# Mutations in a nanobody against an AraC family regulator

A tryptophan in a loop, with a phenylalanine a few residues further on, marks this site on an AraC family transcriptional regulator from Novosphingobium. Strands beside the loop add nonpolar side chains and arginines. The binder is a nanobody, and all structures and binding effects here come from computation rather than measurement.

Target sequence: MFRDAPRASRPARHHRTAGERLWHALSALAGARAILVSQRETPWASVTFSGARHSFTLRFDEAEAIEDGEHLIAVLPDHPFHIPGHLVADASVARADHTLLPAPRLELDIDILLLEAS

Starting binder sequence: QVQLQESGGGLVQAGGSLRLSCAASGFISGILYRGWYRQAPGKEREFVAAIFSQGITYYADSVKGRFTISRDNAKNTVYLQMNSLKPEDTAVYYCAAHEPTDDSSEAYWGQGTQVTVSS

Predicted starting complex, target first:
Amino acid sequence: MFRDAPRASRPARHHRTAGERLWHALSALAGARAILVSQRETPWASVTFSGARHSFTLRFDEAEAIEDGEHLIAVLPDHPFHIPGHLVADASVARADHTLLPAPRLELDIDILLLEAS
Amino acid sequence: QVQLQESGGGLVQAGGSLRLSCAASGFISGILYRGWYRQAPGKEREFVAAIFSQGITYYADSVKGRFTISRDNAKNTVYLQMNSLKPEDTAVYYCAAHEPTDDSSEAYWGQGTQVTVSS
């Protein structure tokens, strides 16, 4: 599960990155049973907009969590993210890997294009 | 393989309104955003407005509140409603469609339509 930075340990504890805000929003949509496997940020720019492609790998173990992941697949493309100072220009599931043995598991790669609003 | 054609430009008095249209032909699946840009004589092309595939819109500060981008997906057409026009808005207006790549985008451009705002 995504975890807020501890208040006492942050040098600028009132400043969160856009990526941290994005993860908070995505994790709320994915549910408490989602396991964050990795998060990666790649620069992206067009002639007009700049930002980053945020790549998340999430894992859902066992039947209840897998239902959460399947719901996320269904709702993610149309979800109205609100990230201050940014536009979520695209949100998609790039990979869905459903394993049945030795135990049921769903793994999702999610790409979110987060552009600076300027 | 995407072709864009602008229309609706012309001469208008300051304070007036115009509506530009940009019809797309060819395959537009996979387009991240469509937009309007303008270029005045002796100036660089500048961004005016964009509409993303999800329907989110964005405007240059110079036109915010006066210009509205919209679309009609059935006609593969994007519109720019321009109100409260000023002489500074005089330019050739180009529409564009932006296809994303892993780290950037590719733009397809129309030929442009002239907008002239007289004092």

Residues are numbered sequentially along each chain, not by an antibody scheme. The binder meets the target with its three variable loops, CDR1 to CDR3, and with framework residues Tyr37 and Phe47. Each step mutates the running best, which at first is the starting binder.

1. The binder's Phe52, in CDR2, rests against target Phe49, Leu87, Ala89 and Leu115. What happens to predicted affinity when Phe52 to Ile is introduced? It falls sharply. No reliable bound arrangement emerges, possibly because a smaller, branched side chain cannot cover this nonpolar patch as the flat ring does.

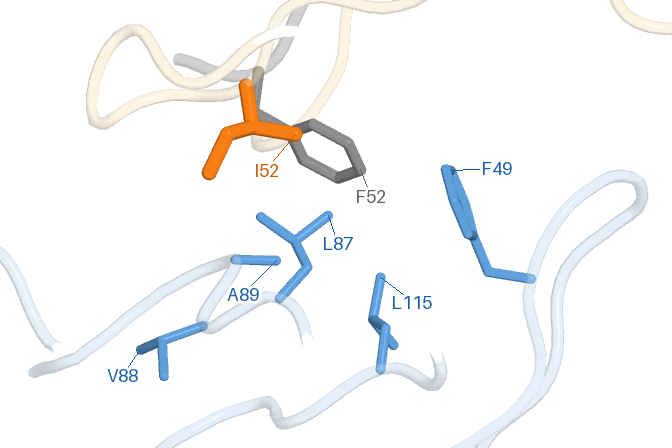
Phe52 to Ile, with the old side chain gray, the new one orange, and target Phe49, Leu87, Ala89 and Leu115 blue. Here and below, any dashes link polar atoms that lie close in one sampled model; only those that persist from model to model count as bonds in the text.

2. Binder Leu32, in CDR1, lies against target Trp44, Ala89 and Leu113, while binder Asp102, in CDR3, grazes target Trp44 and Arg53. Does Leu32 to Asp, with Asp102 to Gly, render the binder less effective? Yes, far less, by prediction. The binder cannot be placed with confidence. A charge among nonpolar groups is a likely cause, though the two mutations are not separated.

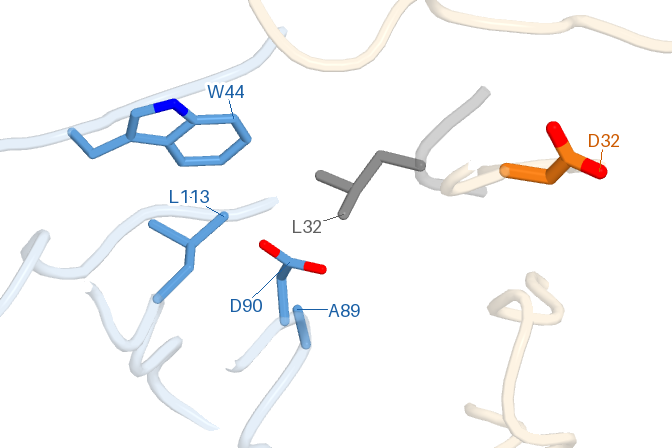
Leu32 to Asp, overlaid on the earlier complex beside target Trp44, Ala89, Asp90 and Leu113.

3. Binder Asp102 only brushes target Trp44 and Arg53. Is the Asp102 to Tyr variant predicted to be the better binder? Yes, and it becomes the running best. Tyr102 lies against target Thr42 and Arg53, and both it and binder Thr101 gain backbone hydrogen bonds to Arg53. The ring probably supplies packing surface that helps seat CDR3.

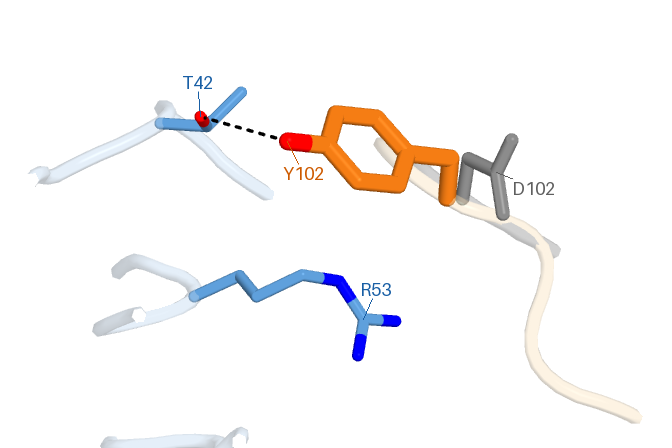
Asp102 to Tyr, with target Thr42 and Arg53.

4. In CDR3, binder Ser104 hydrogen-bonds through its backbone to target Trp44 and through its hydroxyl to the backbone of target Ala45. Is Ser104 to Met favourable or unfavourable for binding? Unfavourable, as modelled. Methionine makes neither bond and hardly reaches Ala45, and binder Tyr102 loses its backbone bond to target Arg53. The small hydroxyl seems to hold the loop in position.

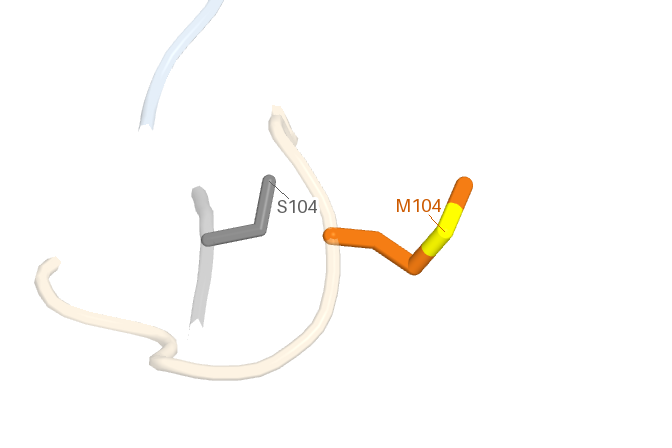
Ser104 to Met, with no target residue near enough to be drawn.

5. In CDR3, binder Asp103 shares a backbone-to-backbone hydrogen bond with target Ala45, and binder Ser105 touches target Trp44. Do Asp103 to Thr and Ser105 to Ala leave binding intact? Yes, and they are predicted to improve it, so both join the running best. The contacts stay the same and do not explain the gain. Lower polarity near the tryptophan may help, but neither mutation can be credited alone.

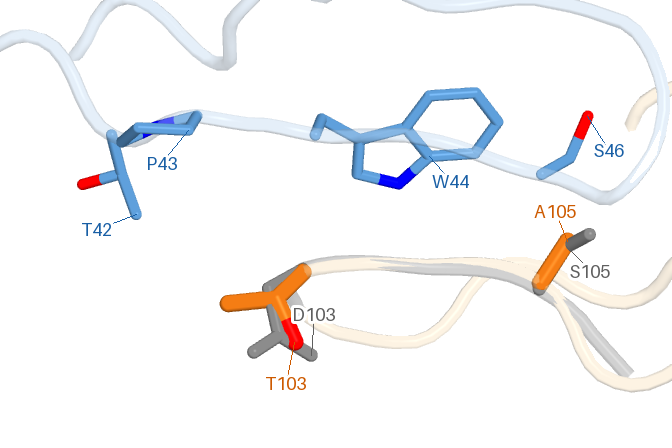
Asp103 to Thr and Ser105 to Ala, with target Thr42, Pro43, Trp44 and Ser46.

6. Binder Thr103 now makes the backbone bond with target Ala45. What happens to affinity with Thr103 to Trp? Computed affinity falls. The new tryptophan keeps that bond and adds contact with target Thr42, so the contacts leave the loss unexplained.

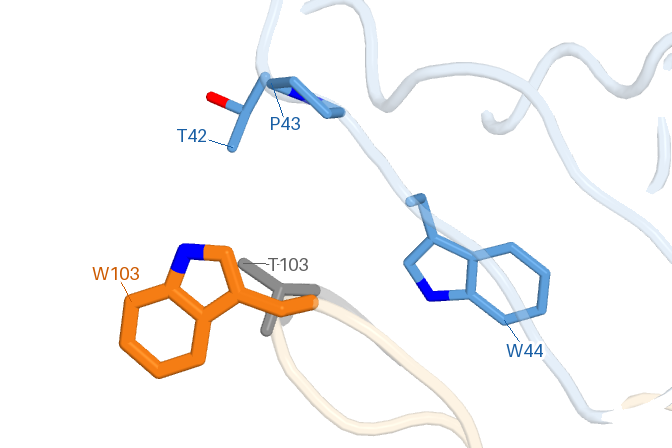
Thr103 to Trp, with target Thr42, Pro43 and Trp44.

7. Binder Leu32 meets target Trp44, Ala89 and Leu113, and binder Thr103 pairs with the backbone of target Ala45. Do Leu32 to Asp and Thr103 to Tyr make the binder less effective? Yes, it is expected to be much less effective. No dependable complex is found. The mutation shared with step 2 casts suspicion on aspartate at 32, although neither step tests it alone.

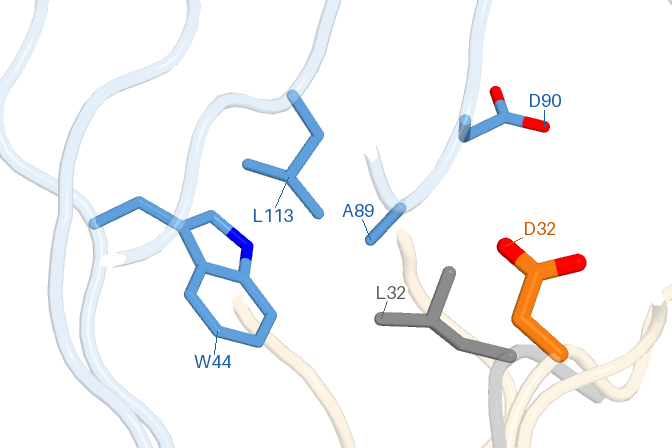
Leu32 to Asp, superimposed on the earlier complex near target Trp44, Ala89, Asp90 and Leu113.

8. Binder Tyr102 contacts target Thr42 and Arg53, and binder Ala105 touches target Trp44. Is the variant with Tyr102 to Glu and Ala105 to Ser predicted to bind better? No, worse. Glu102 keeps the backbone bond to Arg53 and forms a salt bridge with target Arg40, while Ser105 still touches Trp44. The charge pair may not repay the lost ring packing, though serine could share the blame.

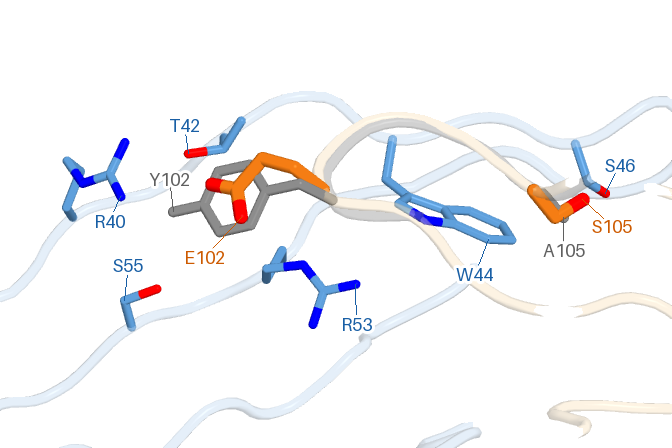
Tyr102 to Glu and Ala105 to Ser, with target Arg40, Thr42, Trp44 and Arg53.

9. Binder Tyr33, in CDR1, hydrogen-bonds to target Ser46 and sits against both that serine and target Phe49. Is Tyr33 to Arg favourable or unfavourable? The prediction is strongly unfavourable. The binder finds no convincing placement. Arginine can donate hydrogen bonds, but its flexible, charged side chain probably substitutes poorly for a ring beside Phe49.

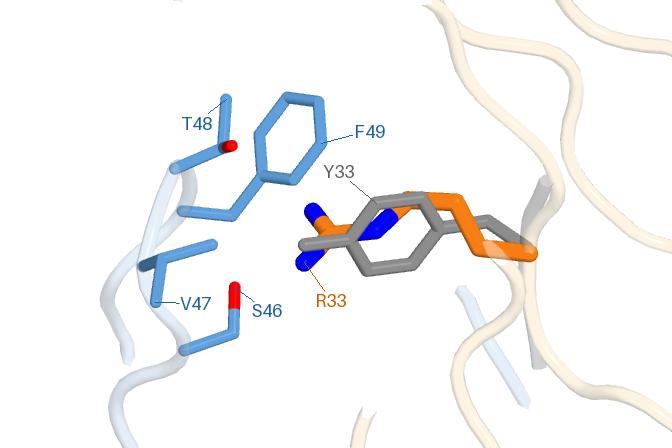
Tyr33 to Arg, overlaid on the earlier complex with target Ser46, Val47, Thr48 and Phe49.

10. With binder Tyr33 still spanning target Ser46 and Phe49, does Tyr33 to Lys leave binding intact? No, it severely impairs modelled binding. Again the bound arrangement is uncertain. Lysine and arginine both remove the ring and add positive charge, so either change could underlie the losses.

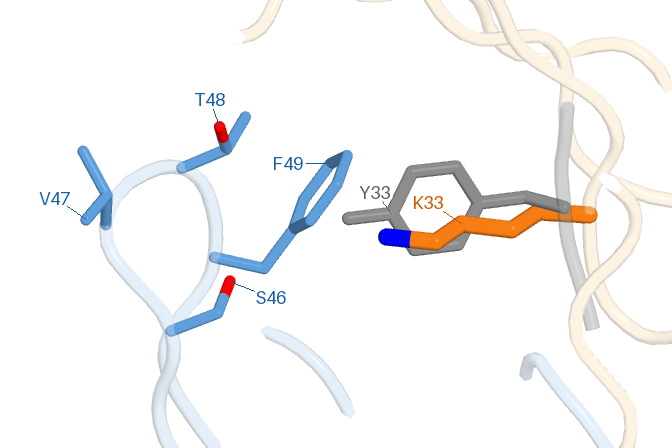
Tyr33 to Lys, with target Ser46, Val47, Thr48 and Phe49.

11. Binder Ile28, in CDR1, has no lasting contact with the target. What happens to affinity when Ile28 to Thr is introduced? Predicted affinity holds about steady, and the running best keeps isoleucine. Threonine does not engage the target either, which probably explains the tolerance. Binder Tyr37 loses contact with target Val47 at no evident cost.

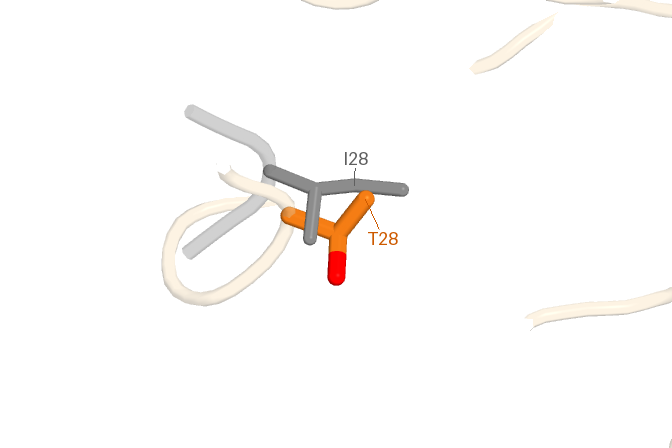
Ile28 to Thr, with no target residue close enough to show.

12. In the running best, Gln54 of CDR2 simply leans on target Ala89. Does Gln54 to Asn render the binder less effective? No, it is predicted to be more effective, and the mutation is carried forward. Asn54 hydrogen-bonds to the backbone of target Val88 and Ala89, as glutamine does in the starting design. The shorter amide may hold those bonds more readily, outweighing the lost contacts of binder Tyr37 with target Val47 and binder Ile56 with target Leu87.

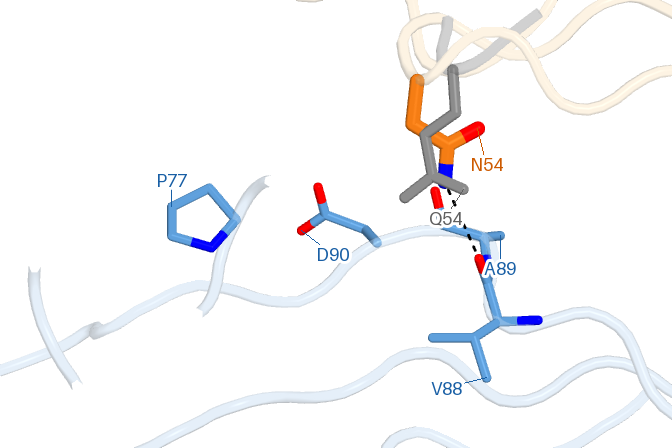
Gln54 to Asn, with target Pro77, Val88, Ala89 and Asp90.

13. Binder Ala105 sits against target Trp44. Is the Ala105 to His variant predicted to be the better binder? No, far worse. Histidine meets target Ser46 and Val47 instead. Despite added contacts elsewhere, binder Thr101 loses its backbone bonds to target Trp44 and Arg53, and binder Tyr102 leaves target Thr42. A side chain larger than alanine or serine appears to displace CDR3.

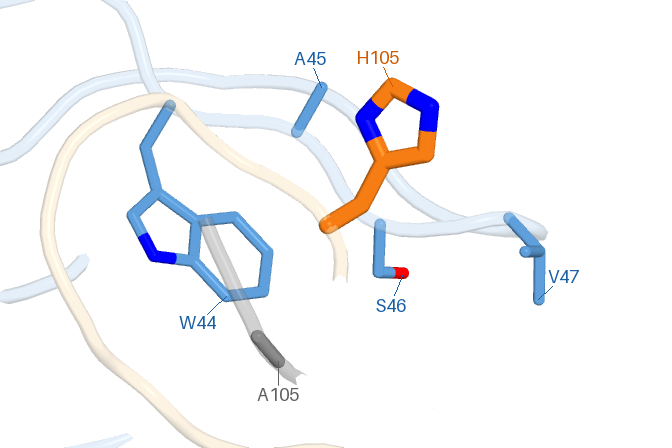
Ala105 to His, with target Trp44, Ala45, Ser46 and Val47.

14. Binder His98, in CDR3, scarcely reaches target Val47. Is His98 to Tyr favourable or unfavourable? It is computed to be unfavourable. Tyrosine presses on target Ser46 and Val47, and binder Phe47 gains contact with target Phe49, but binder Tyr33 no longer packs against Ser46. The larger ring may disturb a more useful neighbour.

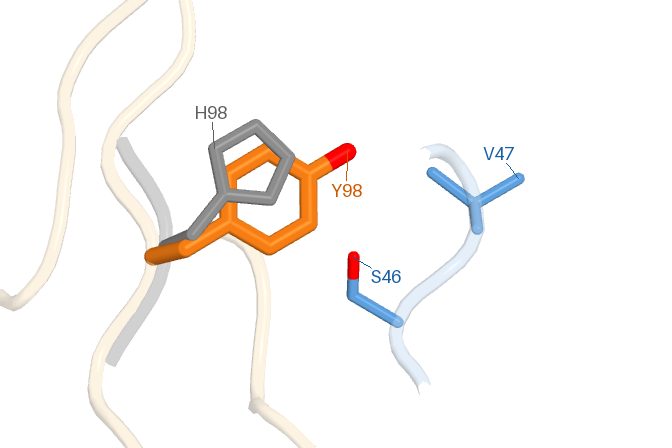
His98 to Tyr, with target Ser46 and Val47.

15. Binder Phe52 nestles among target Phe49, Leu87, Ala89 and Leu115. Does Phe52 to Tyr leave binding intact? No, predicted binding is greatly impaired. No trustworthy complex results. The added hydroxyl may lack room or a polar partner, and together with step 1 this suggests a patch closely matched to phenylalanine.

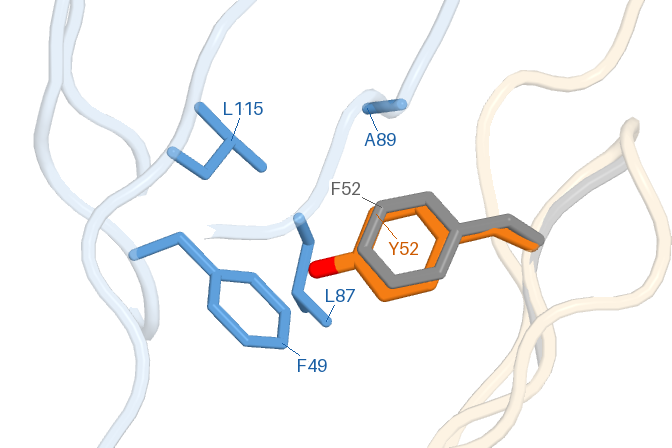
Phe52 to Tyr, laid over the earlier complex with target Phe49, Leu87, Ala89 and Leu115.

16. Binder Tyr58, in CDR2, touches target Phe49, Leu87 and Ala117 and hydrogen-bonds to the backbone of target Ser118. What happens to affinity with Tyr58 to Asn? Modelled affinity changes little, so tyrosine stays. Asparagine loses Ala117 but keeps the rest and bonds further to Ser118. Binder Tyr33 also gains packing and a hydrogen bond with target Thr48, and binder Phe47 reaches Phe49. These gains may offset the missing ring.

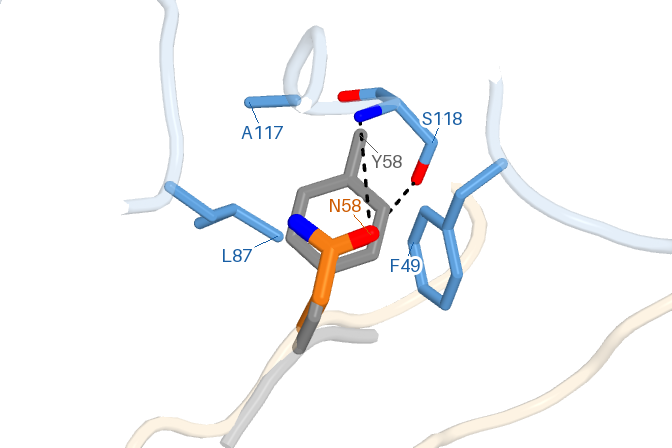
Tyr58 to Asn, with target Phe49, Leu87, Ala117 and Ser118.

17. Binder Tyr58 still contacts target Phe49, Leu87, Ala117 and Ser118. Does Tyr58 to Gln render the binder less effective? No, it is predicted to be about equally effective, and the running best is unchanged. Glutamine retains only Phe49 and Leu87, while binder Phe47 again meets Phe49. Neither the ring nor the Ser118 bond seems essential.

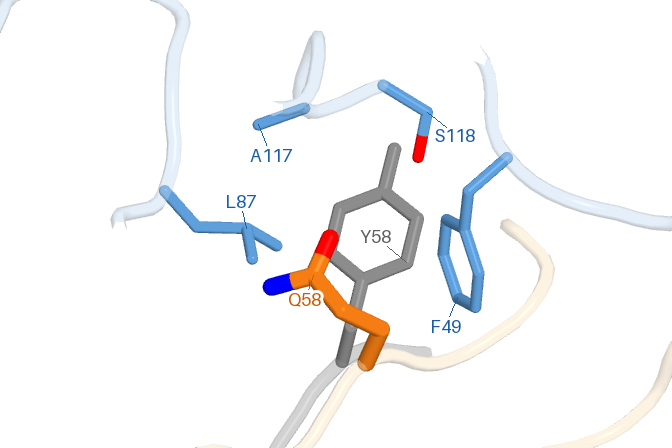
Tyr58 to Gln, with target Phe49, Leu87, Ala117 and Ser118.

18. The backbone of binder Thr101 hydrogen-bonds to target Trp44 and Arg53. Is the Thr101 to Glu variant predicted to bind better? No, much worse. Glutamate merely skims Trp44, binder Tyr102 lets go of Arg53, and binder Thr103 loses its bond with target Ala45. The longer, charged side chain probably unseats CDR3, and new contacts at target Ser46, Val47 and Phe49 do not compensate.

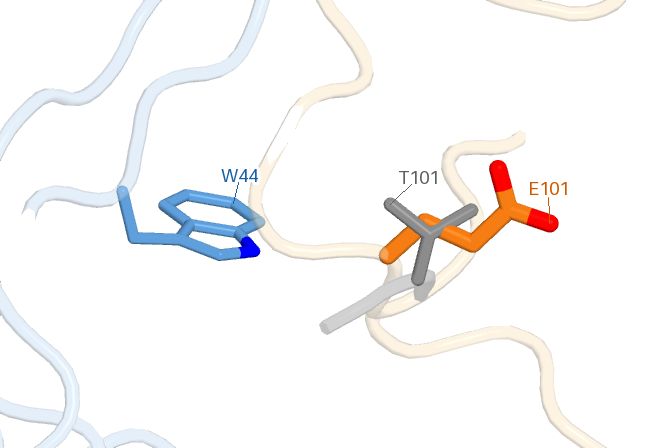
Thr101 to Glu, with target Trp44.

19. Binder Leu32 touches target Trp44, Ala89 and Leu113, while binder Tyr102 rests on target Thr42 and Arg53 and hydrogen-bonds to target Arg40 and Arg53. Do Leu32 to Ile and Tyr102 to Val leave binding intact? No, computed binding suffers badly. Ile32 trades Ala89 for target Asp90, and Val102 makes only glancing contacts. Despite some new packing elsewhere, binder Thr101 loses its bond to Arg53, and binder Ser104 its bond to target Ala45. Losing the ring may loosen CDR3, but either mutation could contribute.

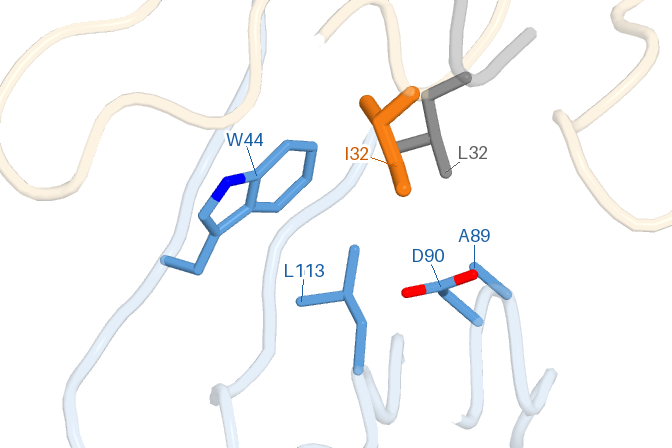
Leu32 to Ile, with target Trp44, Ala89, Asp90 and Leu113.

The best design overall comes from step 12 and carries Gln54 to Asn, Asp102 to Tyr, Asp103 to Thr and Ser105 to Ala. It is predicted to bind far better than the starting binder, and its interface is modelled with confidence.

Final binder sequence: QVQLQESGGGLVQAGGSLRLSCAASGFISGILYRGWYRQAPGKEREFVAAIFSNGITYYADSVKGRFTISRDNAKNTVYLQMNSLKPEDTAVYYCAAHEPTYTSAEAYWGQGTQVTVSS

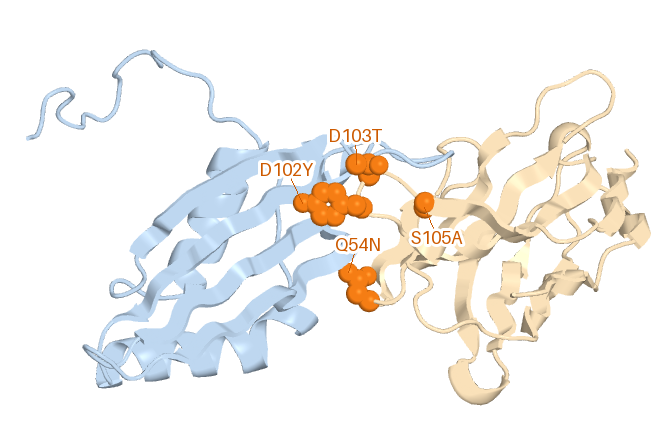
The whole final complex, with the target pale blue, the binder pale orange, and side chains that differ from the start as orange spheres.

Against this target, the predictions favour closely fitted packing from CDR1 and CDR2. Binder Phe52 covers the nonpolar patch of target Phe49, Leu87, Ala89 and Leu115, and binder Tyr33 offers a ring to target Phe49 and a hydroxyl to target Ser46. Binder Leu32 appears to suit target Trp44, Ala89 and Leu113, though it is only ever changed alongside another residue. A short amide at binder position 54 suits the backbone of target Val88 and Ala89, while positions 28 and 58 tolerate the replacements tried.

In CDR3, the predictions favour side chains that preserve hydrogen bonds with target Trp44, Ala45 and Arg53: threonine at 101, tyrosine at 102, serine at 104, and threonine at 103 together with alanine at 105. They disfavour charge at binder positions 33 and 101 and probably 32, isoleucine or tyrosine at 52, and bulkier side chains at 98, 103, 104 and 105. An added contact or salt bridge does not by itself improve predicted binding, especially when existing packing or backbone bonds are lost along with it.